A nanobody against an MSP domain-containing protein from Caenorhabditis

The surface this nanobody covers is a patch of strands and neighboring loops on an MSP domain-containing protein from Caenorhabditis. It takes in the start of the target chain and mixes lysines and acidic residues with a few exposed hydrophobic side chains. Every structure and every effect on binding described here comes from computation, and none from measurement.

The target sequence is MGVELSLDPPVCPIQAMGGKSTHKMINHTDKIIAFKIKSSNNSNYSVNQIFGIIKVSETFTLVITRKPGKPQADKLVIQYVAIGEDVTDAKAVFATPNPTGVFDGETIIKLSAAE

The starting nanobody is QVQLVESGGGSVQAGGSLRLSCAASGNTLYVSTYGWFRQAPGKEREGVAALRAYSGRTYYADSVKGRFTVSLDNAKNTVYLQMNSLKPEDTALYYCAAAENLPVELLFRPGGYAYWGQGTQVTVSA

The two are predicted to dock like this:
């Protein structure tokens, strides 16, 4: 039963004091995907790349950074869609409202800096 | 834990309209997908509509496409199903469901959803 896009490791352990964590973002599908990442807390969280493309059997290295701040539960939402080989600009893909492909999805990464 | 409570069911004549509501509460921060399912007596539960909580993208079963619209009010954490041009075949117990991470091929599969409401009855008379 399919996970289309996952992180390895799947848990972001950064606490409220801040820090960085590094994850492989893994495309488990047989399609090229484009992604867009959004945080529920842009004041404290950033990522190394907001848009990207992951080819079949390819991974992308995601680095999540948290500034020091008050303990708070947050999330990253990774929106993704299947794209064709001729697509090279992920940002352009997501400039269209409700981009579509053979499939699409959203993966939520929990950001639970409790202390 | 996510709690889902449906409302808005009732009886209506064919051609009429109803709007179902699904109030979500608890830890909804991590819900990625809401789904509407229905089950008529003697039939299996079937997916009707689904909505991605972040992007707002919607999906519909062919039998309801063009007649039903799913939407989400983020401020109220409430999912709606607007049902227009109702037919007797739409008579069923309607369920709201929620999932955290859900691939597109599981959107209309009950087994993909972790949280369920109790259902609200819709009856459409000829």
């Amino acid at each position: 039963m399919g996970v289309e896009l996952s992180l390895d490791p799947p848990v972001c352990p950064i606490q409220a004091m801040g820090g960085k964590s590094t994850h492989k973002m893994i495309n488990h599908t047989d399609k090229i995907i484009a992604f867009k990442i959004k945080s529920s807390n842009n004041s404290n969280y950033s990522v190394n790349q907001i848009f990207g493309i992951i080819k079949v059997s390819e991974t992308f290295t995601l680095v999540i950074t948290r500034k020091p701040g008050k303990p708070q539960a947050d999330k990253l939402v990774i929106q993704y869609v299947a794209i064709g080989e001729d697509v090279t600009d992920a940002k352009a893909v997501f400039a269209t409202p409700n981009p579509t492909g053979v499939f699409d999805g959203e993966t939520i990464i929990k950001l639970s800096a409790a202390e | 834990q996510v709690q889902l409570v449906e409302s808005g069911g009732g009886s209506v004549q064919a051609g009429g309209s109803l709007r179902l509501s699904c109030a979500a509460s608890g830890n909804t921060l991590y819900v990625s997908t809401y789904g509407w399912f229905r089950q008529a007596p003697g039939k299996e539960r079937e997916g009707v509509a689904a909505l991605r909580a972040y992007s707002g993208r919607t999906y519909y079963a062919d039998s309801v496409k063009g007649r039903f619209t799913v939407s989400l009010d983020n401020a109220k954490n409430t999912v709606y199903l607007q049902m227009n041009s109702l037919k007797p075949e739409d008579t069923a117990l309607y369920y709201c469901a929620a999932a955290e991470n859900l691939p597109v091929e599981l959107l209309f599969r009950p087994g993909g959803y972790a949280y369920w409401g109790q259902g609200t009855q819709v009856t459409v008379s000829a």

Numbering runs sequentially along each chain, with no antibody scheme applied. At the outset, the binder's CDR1 lies against target Lys75, Ile108 and Lys110, CDR2 meets target Asp104 and Glu106, and CDR3 reaches target Gly2 and Glu4. Each trial is compared with the baseline, the best design so far.

We begin in CDR2 with Y54H, and predicted affinity is higher. The binder's tyrosine packs against target Lys38, Val77, Gln79 and Glu106. Histidine keeps the packing on Val77 and Glu106 and hydrogen bonds to Lys75 and Glu106, while backbone hydrogen bonds appear with Gln79 and Glu106. A compact ring that can both donate and accept hydrogen bonds seems well suited to a site between opposite charges. This design becomes the baseline.

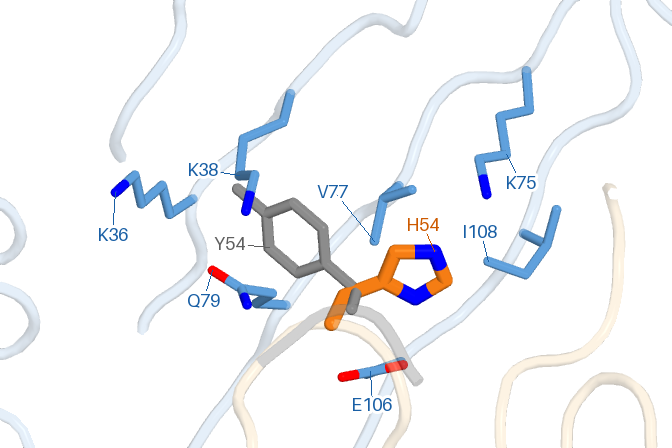
Y54H near target Lys75, Val77 and Glu106, with the old side chain in gray, the new one in orange and target residues in blue. In every panel, a dashed line is a polar contact in that particular model; some don't hold up in repeat predictions, and the text doesn't count them.

In CDR1, Y30F is predicted to be tolerated, with no clear gain. Without its hydroxyl, the binder's ring loses a hydrogen bond to the backbone of target Asp74, but still rests on Lys75, Ile108 and Lys110. That suggests the packing matters more than the bond. The baseline keeps tyrosine.

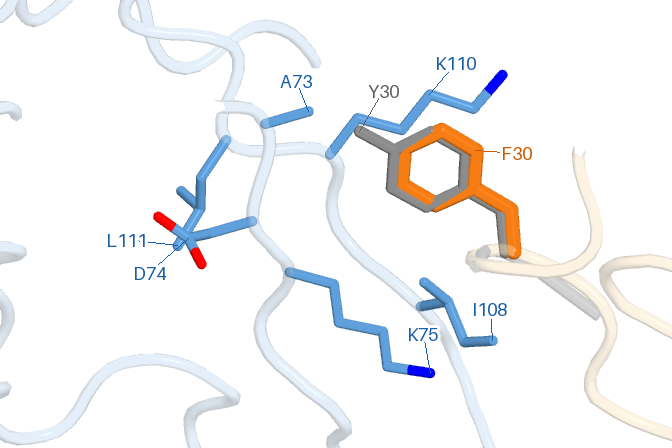
Y30F beside target Asp74, Lys75, Ile108 and Lys110.

Returning to CDR2, H54R is predicted to be severely damaging and is dropped. The model cannot place the binder reliably, so there are no new contacts to inspect. Perhaps a long, positive side chain fits poorly beside target Lys38 and Lys75, and cannot reproduce histidine's bonds to Lys75 and Glu106.

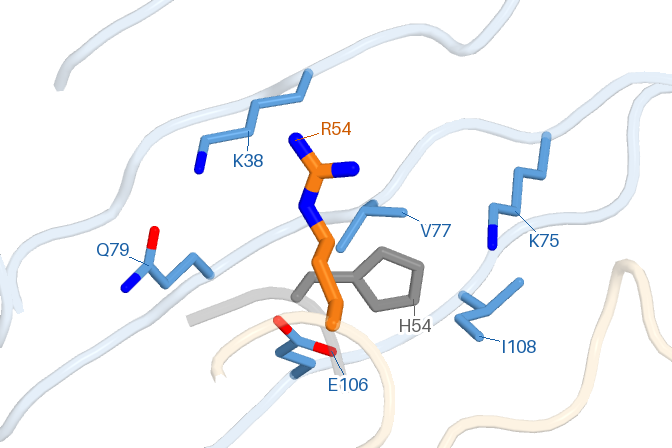
H54R among target Lys38, Lys75, Val77 and Glu106.

With S32K in CDR1, the design is far less likely to bind, by the model. The binder's serine sits against target Ile108, whereas the lysine version yields no dependable complex. A long, charged side chain may simply lack room there. Serine stays.

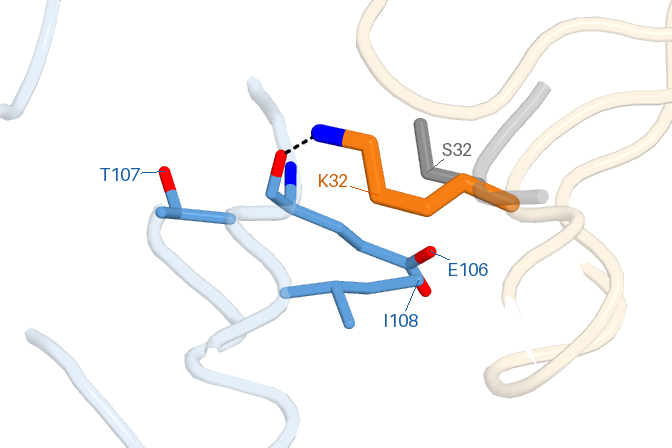
S32K next to target Glu106, Thr107 and Ile108.

The next trial combines Y30H, R52Y and P103H, one in each CDR, and is computed to be strongly unfavorable. Binder His30 keeps the bond to target Asp74 but no longer packs on Lys75. Binder Tyr52 touches target Gly105 and Glu106 but lacks arginine's charge and its bond to the Asp104 backbone. Binder His103 gains a hydrogen bond to target Glu4, while neighboring Val104 loses its backbone bond to that residue. We cannot apportion the blame, and none of these mutations is kept.

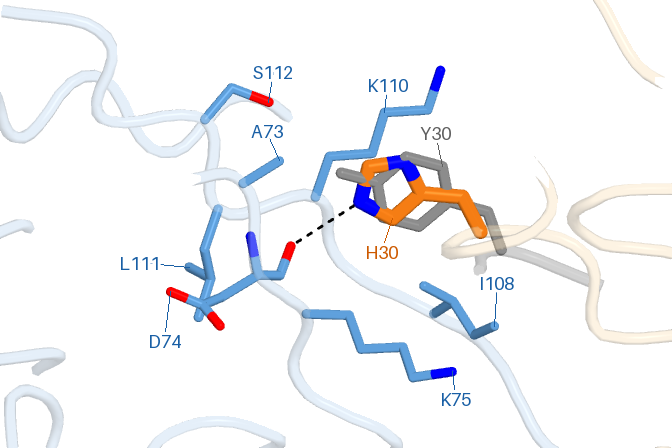
Y30H, from the combined trial, near target Asp74, Lys75, Ile108 and Lys110.

Together, L29K, R57D and P103K are predicted to diminish binding sharply, and the set is discarded. No trustworthy arrangement emerges, so we reason from the old contacts. Lysine replaces a binder leucine that packs on target Lys75, and aspartate replaces a binder arginine that forms a salt bridge with target Asp104. Both could bring like charges together, while the loss of proline may loosen CDR3.

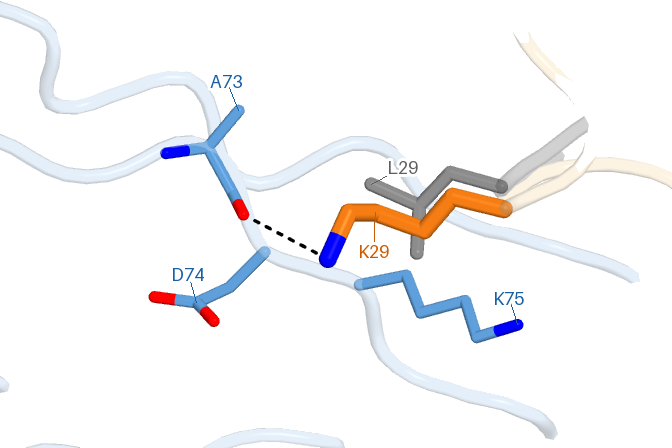
L29K, from the combined trial, beside target Ala73, Asp74 and Lys75.

For P103T in CDR3, predicted affinity is about the same. The binder's proline touches target Gly2 and Glu4, and threonine holds on to Glu4 alone. Another compact residue can apparently serve here, but the baseline retains proline.

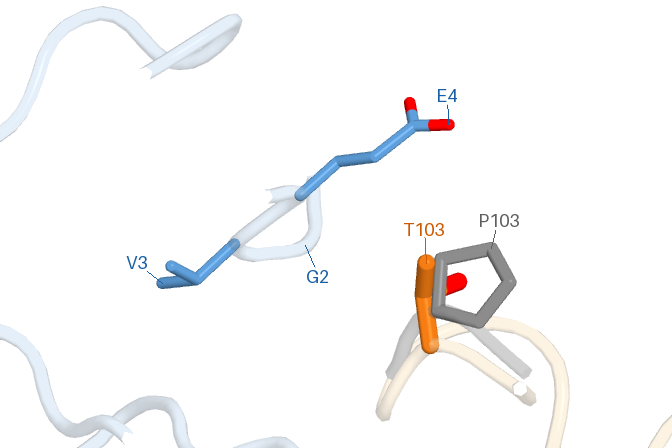
P103T against target Gly2, Val3 and Glu4.

The CDR2 mutation R52Q is computed to be unfavorable. The binder's arginine bonds to the backbone of target Asp104 and packs on Glu106, whereas glutamine only grazes that stretch. Binder Val104 also loses its contacts with target Glu4 and Phe103. Arginine's reach and charge probably suit this acidic patch, and it stays.

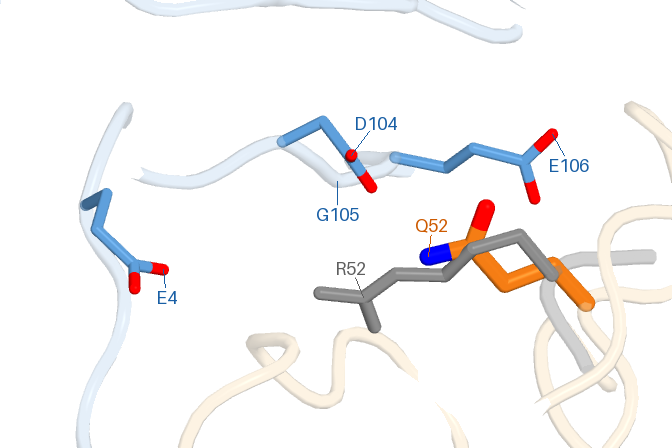
R52Q facing target Asp104, Gly105 and Glu106.

When L29V, Y30R and Y59M are made together, predicted affinity is much lower. Binder Val29 retains only the packing on target Lys75, Arg30 scarcely reaches target Ile108, and Met59 cannot make tyrosine's hydrogen bond to target Asp104. The salt bridge from binder Glu100 to target Lys110 also disappears. The losses are too widespread to pin on one mutation, and the baseline stands.

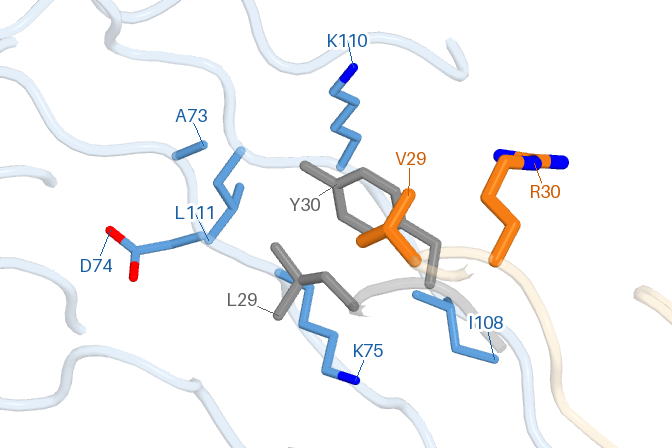
Y30R and L29V, from the combined trial, near target Asp74, Lys75, Ile108 and Lys110.

The combination of S55N, Y59K and V104I is computed to be roughly neutral. Binder Asn55 trades a side-chain bond to target Glu106 for one to Asp104. Binder Lys59 replaces tyrosine's hydrogen bond to target Asp104 with a salt bridge and bonds to the Val102 backbone, while binder Ile104 adds packing on target Glu4. These plausible contacts bring no net benefit, and the set is not adopted.

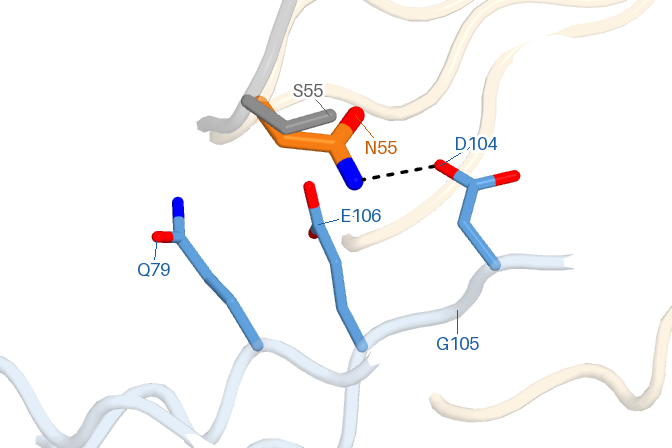
S55N, from the combined trial, near target Gln79, Asp104 and Glu106.

In CDR3, N101H leaves predicted binding essentially unchanged. The binder's asparagine hydrogen bonds to the backbone of target Ile108, while histidine merely brushes Thr107 and Ile108. That bond appears dispensable, though with nothing gained we keep asparagine.

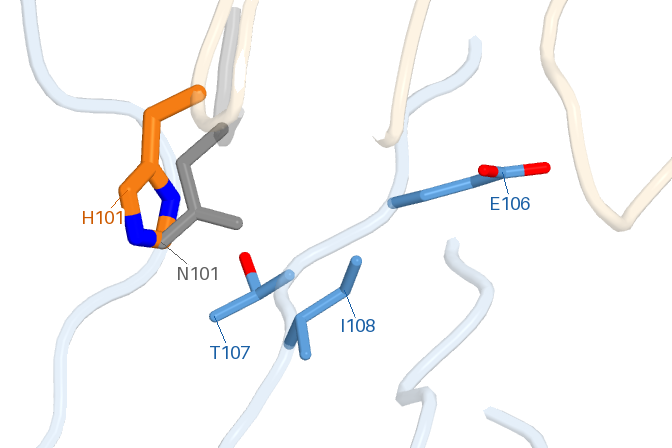
N101H beside target Thr107 and Ile108.

Further along CDR3, V104N is predicted to boost binding. Like valine, the binder's asparagine makes a backbone hydrogen bond to target Glu4 and packs on target Phe103. Its amide adds hydrogen bonds to Glu4 and to the backbone of target Asp104. The likely benefit is that it satisfies polar groups that valine or isoleucine cannot. The mutation joins the baseline.

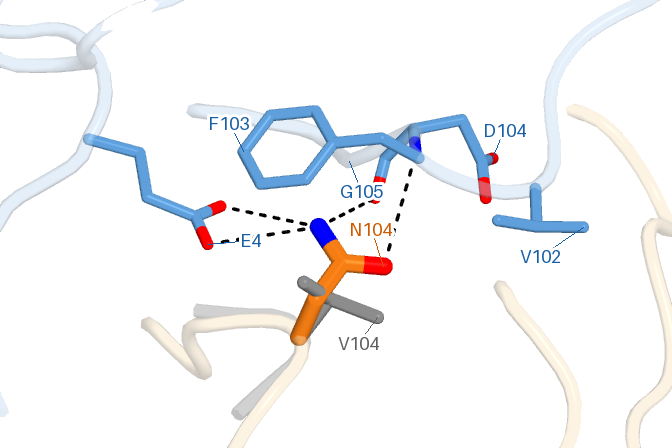
V104N among target Glu4, Phe103 and Asp104.

Next come L29M and S32A in CDR1 with L106Y in CDR3, and the set is predicted to be advantageous. Each new residue keeps its predecessor's partners: binder Met29 meets target Ala73, Asp74 and Lys75, Ala32 meets target Ile108, and Tyr106 meets target Met1. The gains appear in CDR2, where binder Arg57 packs on target Asn98 and Val102, and binder Thr58 pairs backbone to backbone with target Gly101. These contacts do not reveal which mutation helps, and all are carried forward.

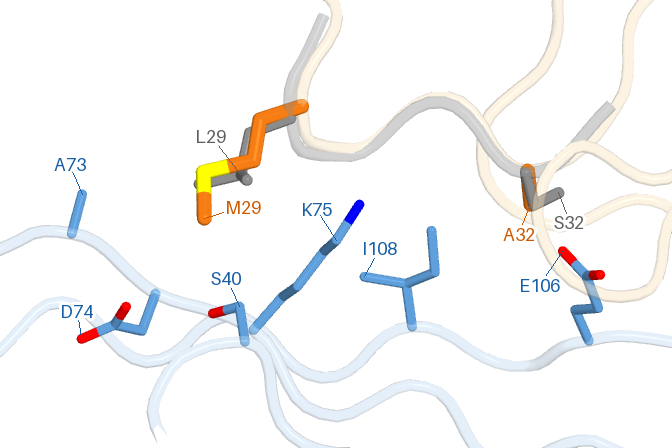
L29M and S32A, from the combined trial, near target Asp74, Lys75, Glu106 and Ile108.

With A32T, the new baseline becomes more likely to bind, by the model. Alanine touches only target Ile108, while threonine also packs on Glu106. Elsewhere, binder Asn101 gains a bond to the backbone of target Gly2, and binder Tyr30 loses its bond to target Asp74. A small branched side chain seems to fill a space that lysine would overrun. Threonine is kept.

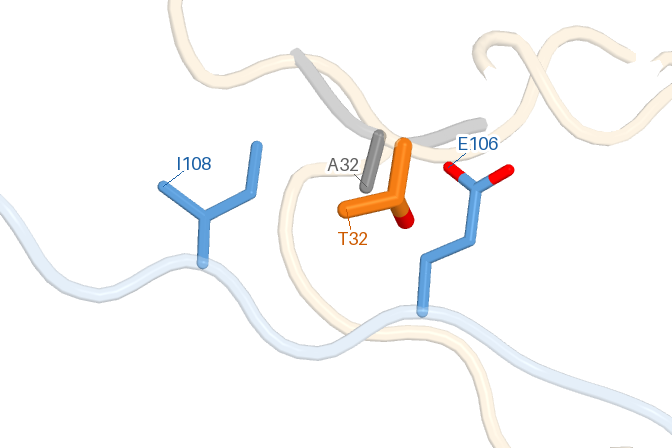
A32T against target Glu106 and Ile108.

Now P103K is tried alone, and predicted affinity is lower. In this baseline the binder's proline packs on target Met1 and Glu4. Lysine leaves Met1 for Gly2 and Val3, and stays on Glu4 without forming a salt bridge. Binder Arg52 also loses packing on target Asp104 and Gly105. The long, flexible side chain may disturb how the binder sits, so proline remains.

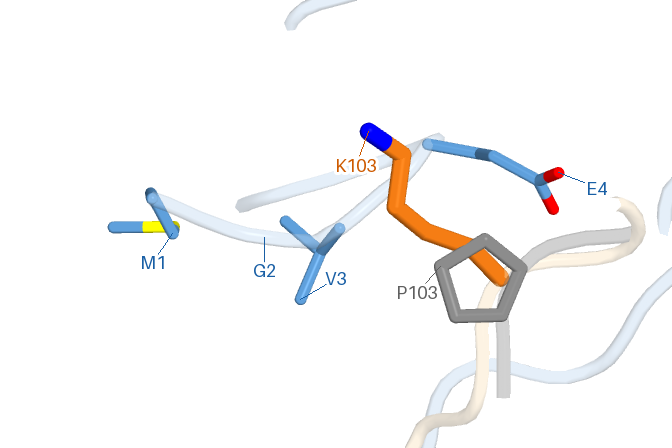
P103K along target Met1, Gly2, Val3 and Glu4.

A trial joining Y30W, G56S and P103N is predicted to be damaging. Binder Trp30 packs on the same target residues as tyrosine, and position 56 makes no lasting contact before or after. Binder Asn103 bonds to the backbone of target Gly2 and Glu4 but gives up Met1, and binder Asn101 loses its own bond to Gly2. No single cause can be isolated, and the baseline is unchanged.

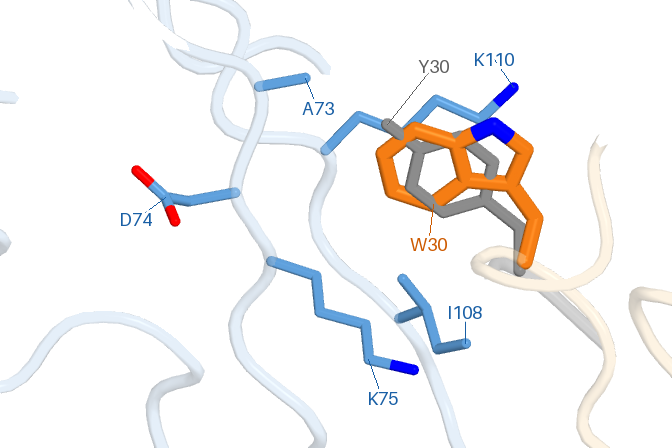
Y30W, from the combined trial, beside target Lys75, Ile108 and Lys110.

The single mutation P103M is predicted to diminish binding and is set aside. Like lysine, methionine lies along target Gly2, Val3 and Glu4 and abandons Met1, and here the bond from binder Asn101 to target Gly2 is lost. Since methionine is uncharged and threonine was tolerated earlier, length and flexibility are a likelier problem than charge.

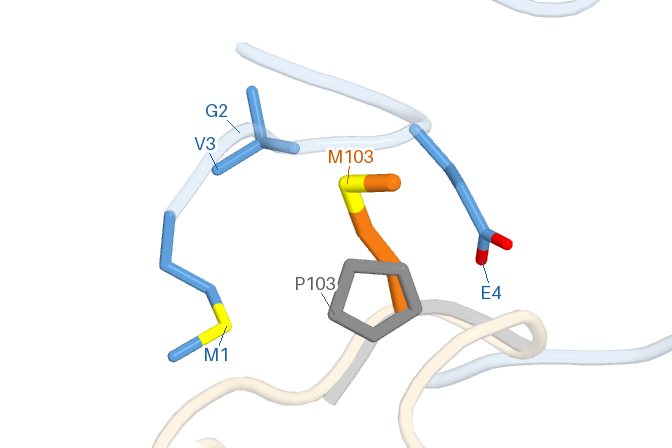
P103M along target Met1, Gly2, Val3 and Glu4.

The best design overall is therefore the baseline reached with A32T, which differs from the start by L29M, S32T, Y54H, V104N and L106Y. Its predicted affinity is much higher than that of the starting nanobody, and its interface is modelled with confidence.

Its sequence is QVQLVESGGGSVQAGGSLRLSCAASGNTMYVTTYGWFRQAPGKEREGVAALRAHSGRTYYADSVKGRFTVSLDNAKNTVYLQMNSLKPEDTALYYCAAAENLPNEYLFRPGGYAYWGQGTQVTVSA

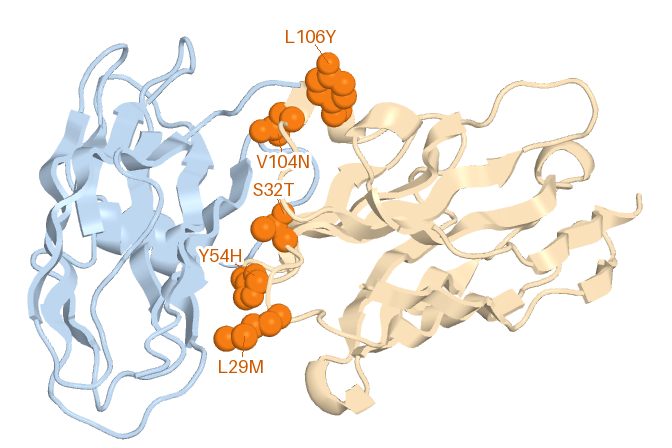
The whole final complex, with the target in pale blue, the binder in pale orange and the side chains that differ from the start as orange spheres.

So what does this target want? Around its Asp104 and Glu106, the predictions favor hydrogen bond donors and well-placed positive charge from CDR2: Arg52 and Arg57 in salt bridges with Asp104, supported by Ser55 and Tyr59, with His54 linking target Lys75 to Glu106. In CDR1 they favor a phenyl-type ring at position 30, lying on target Lys75, Ile108 and Lys110, and a small residue at 32, with threonine the best tried. In CDR3 they favor a compact residue such as proline at 103 and an asparagine at 104 that bonds to target Glu4. Binder Met29 and Tyr106 add packing at the edges, though their individual value is untested.

The predictions argue against long, positive side chains at binder positions 32 and 54, against trading Arg52 for glutamine, and against long, flexible residues at 103. Sets of mutations that strip CDR1 of its packing or put an acid opposite target Asp104 also fare poorly in the model. On this surface, a side chain's size and hydrogen bonding appear to count for as much as its charge.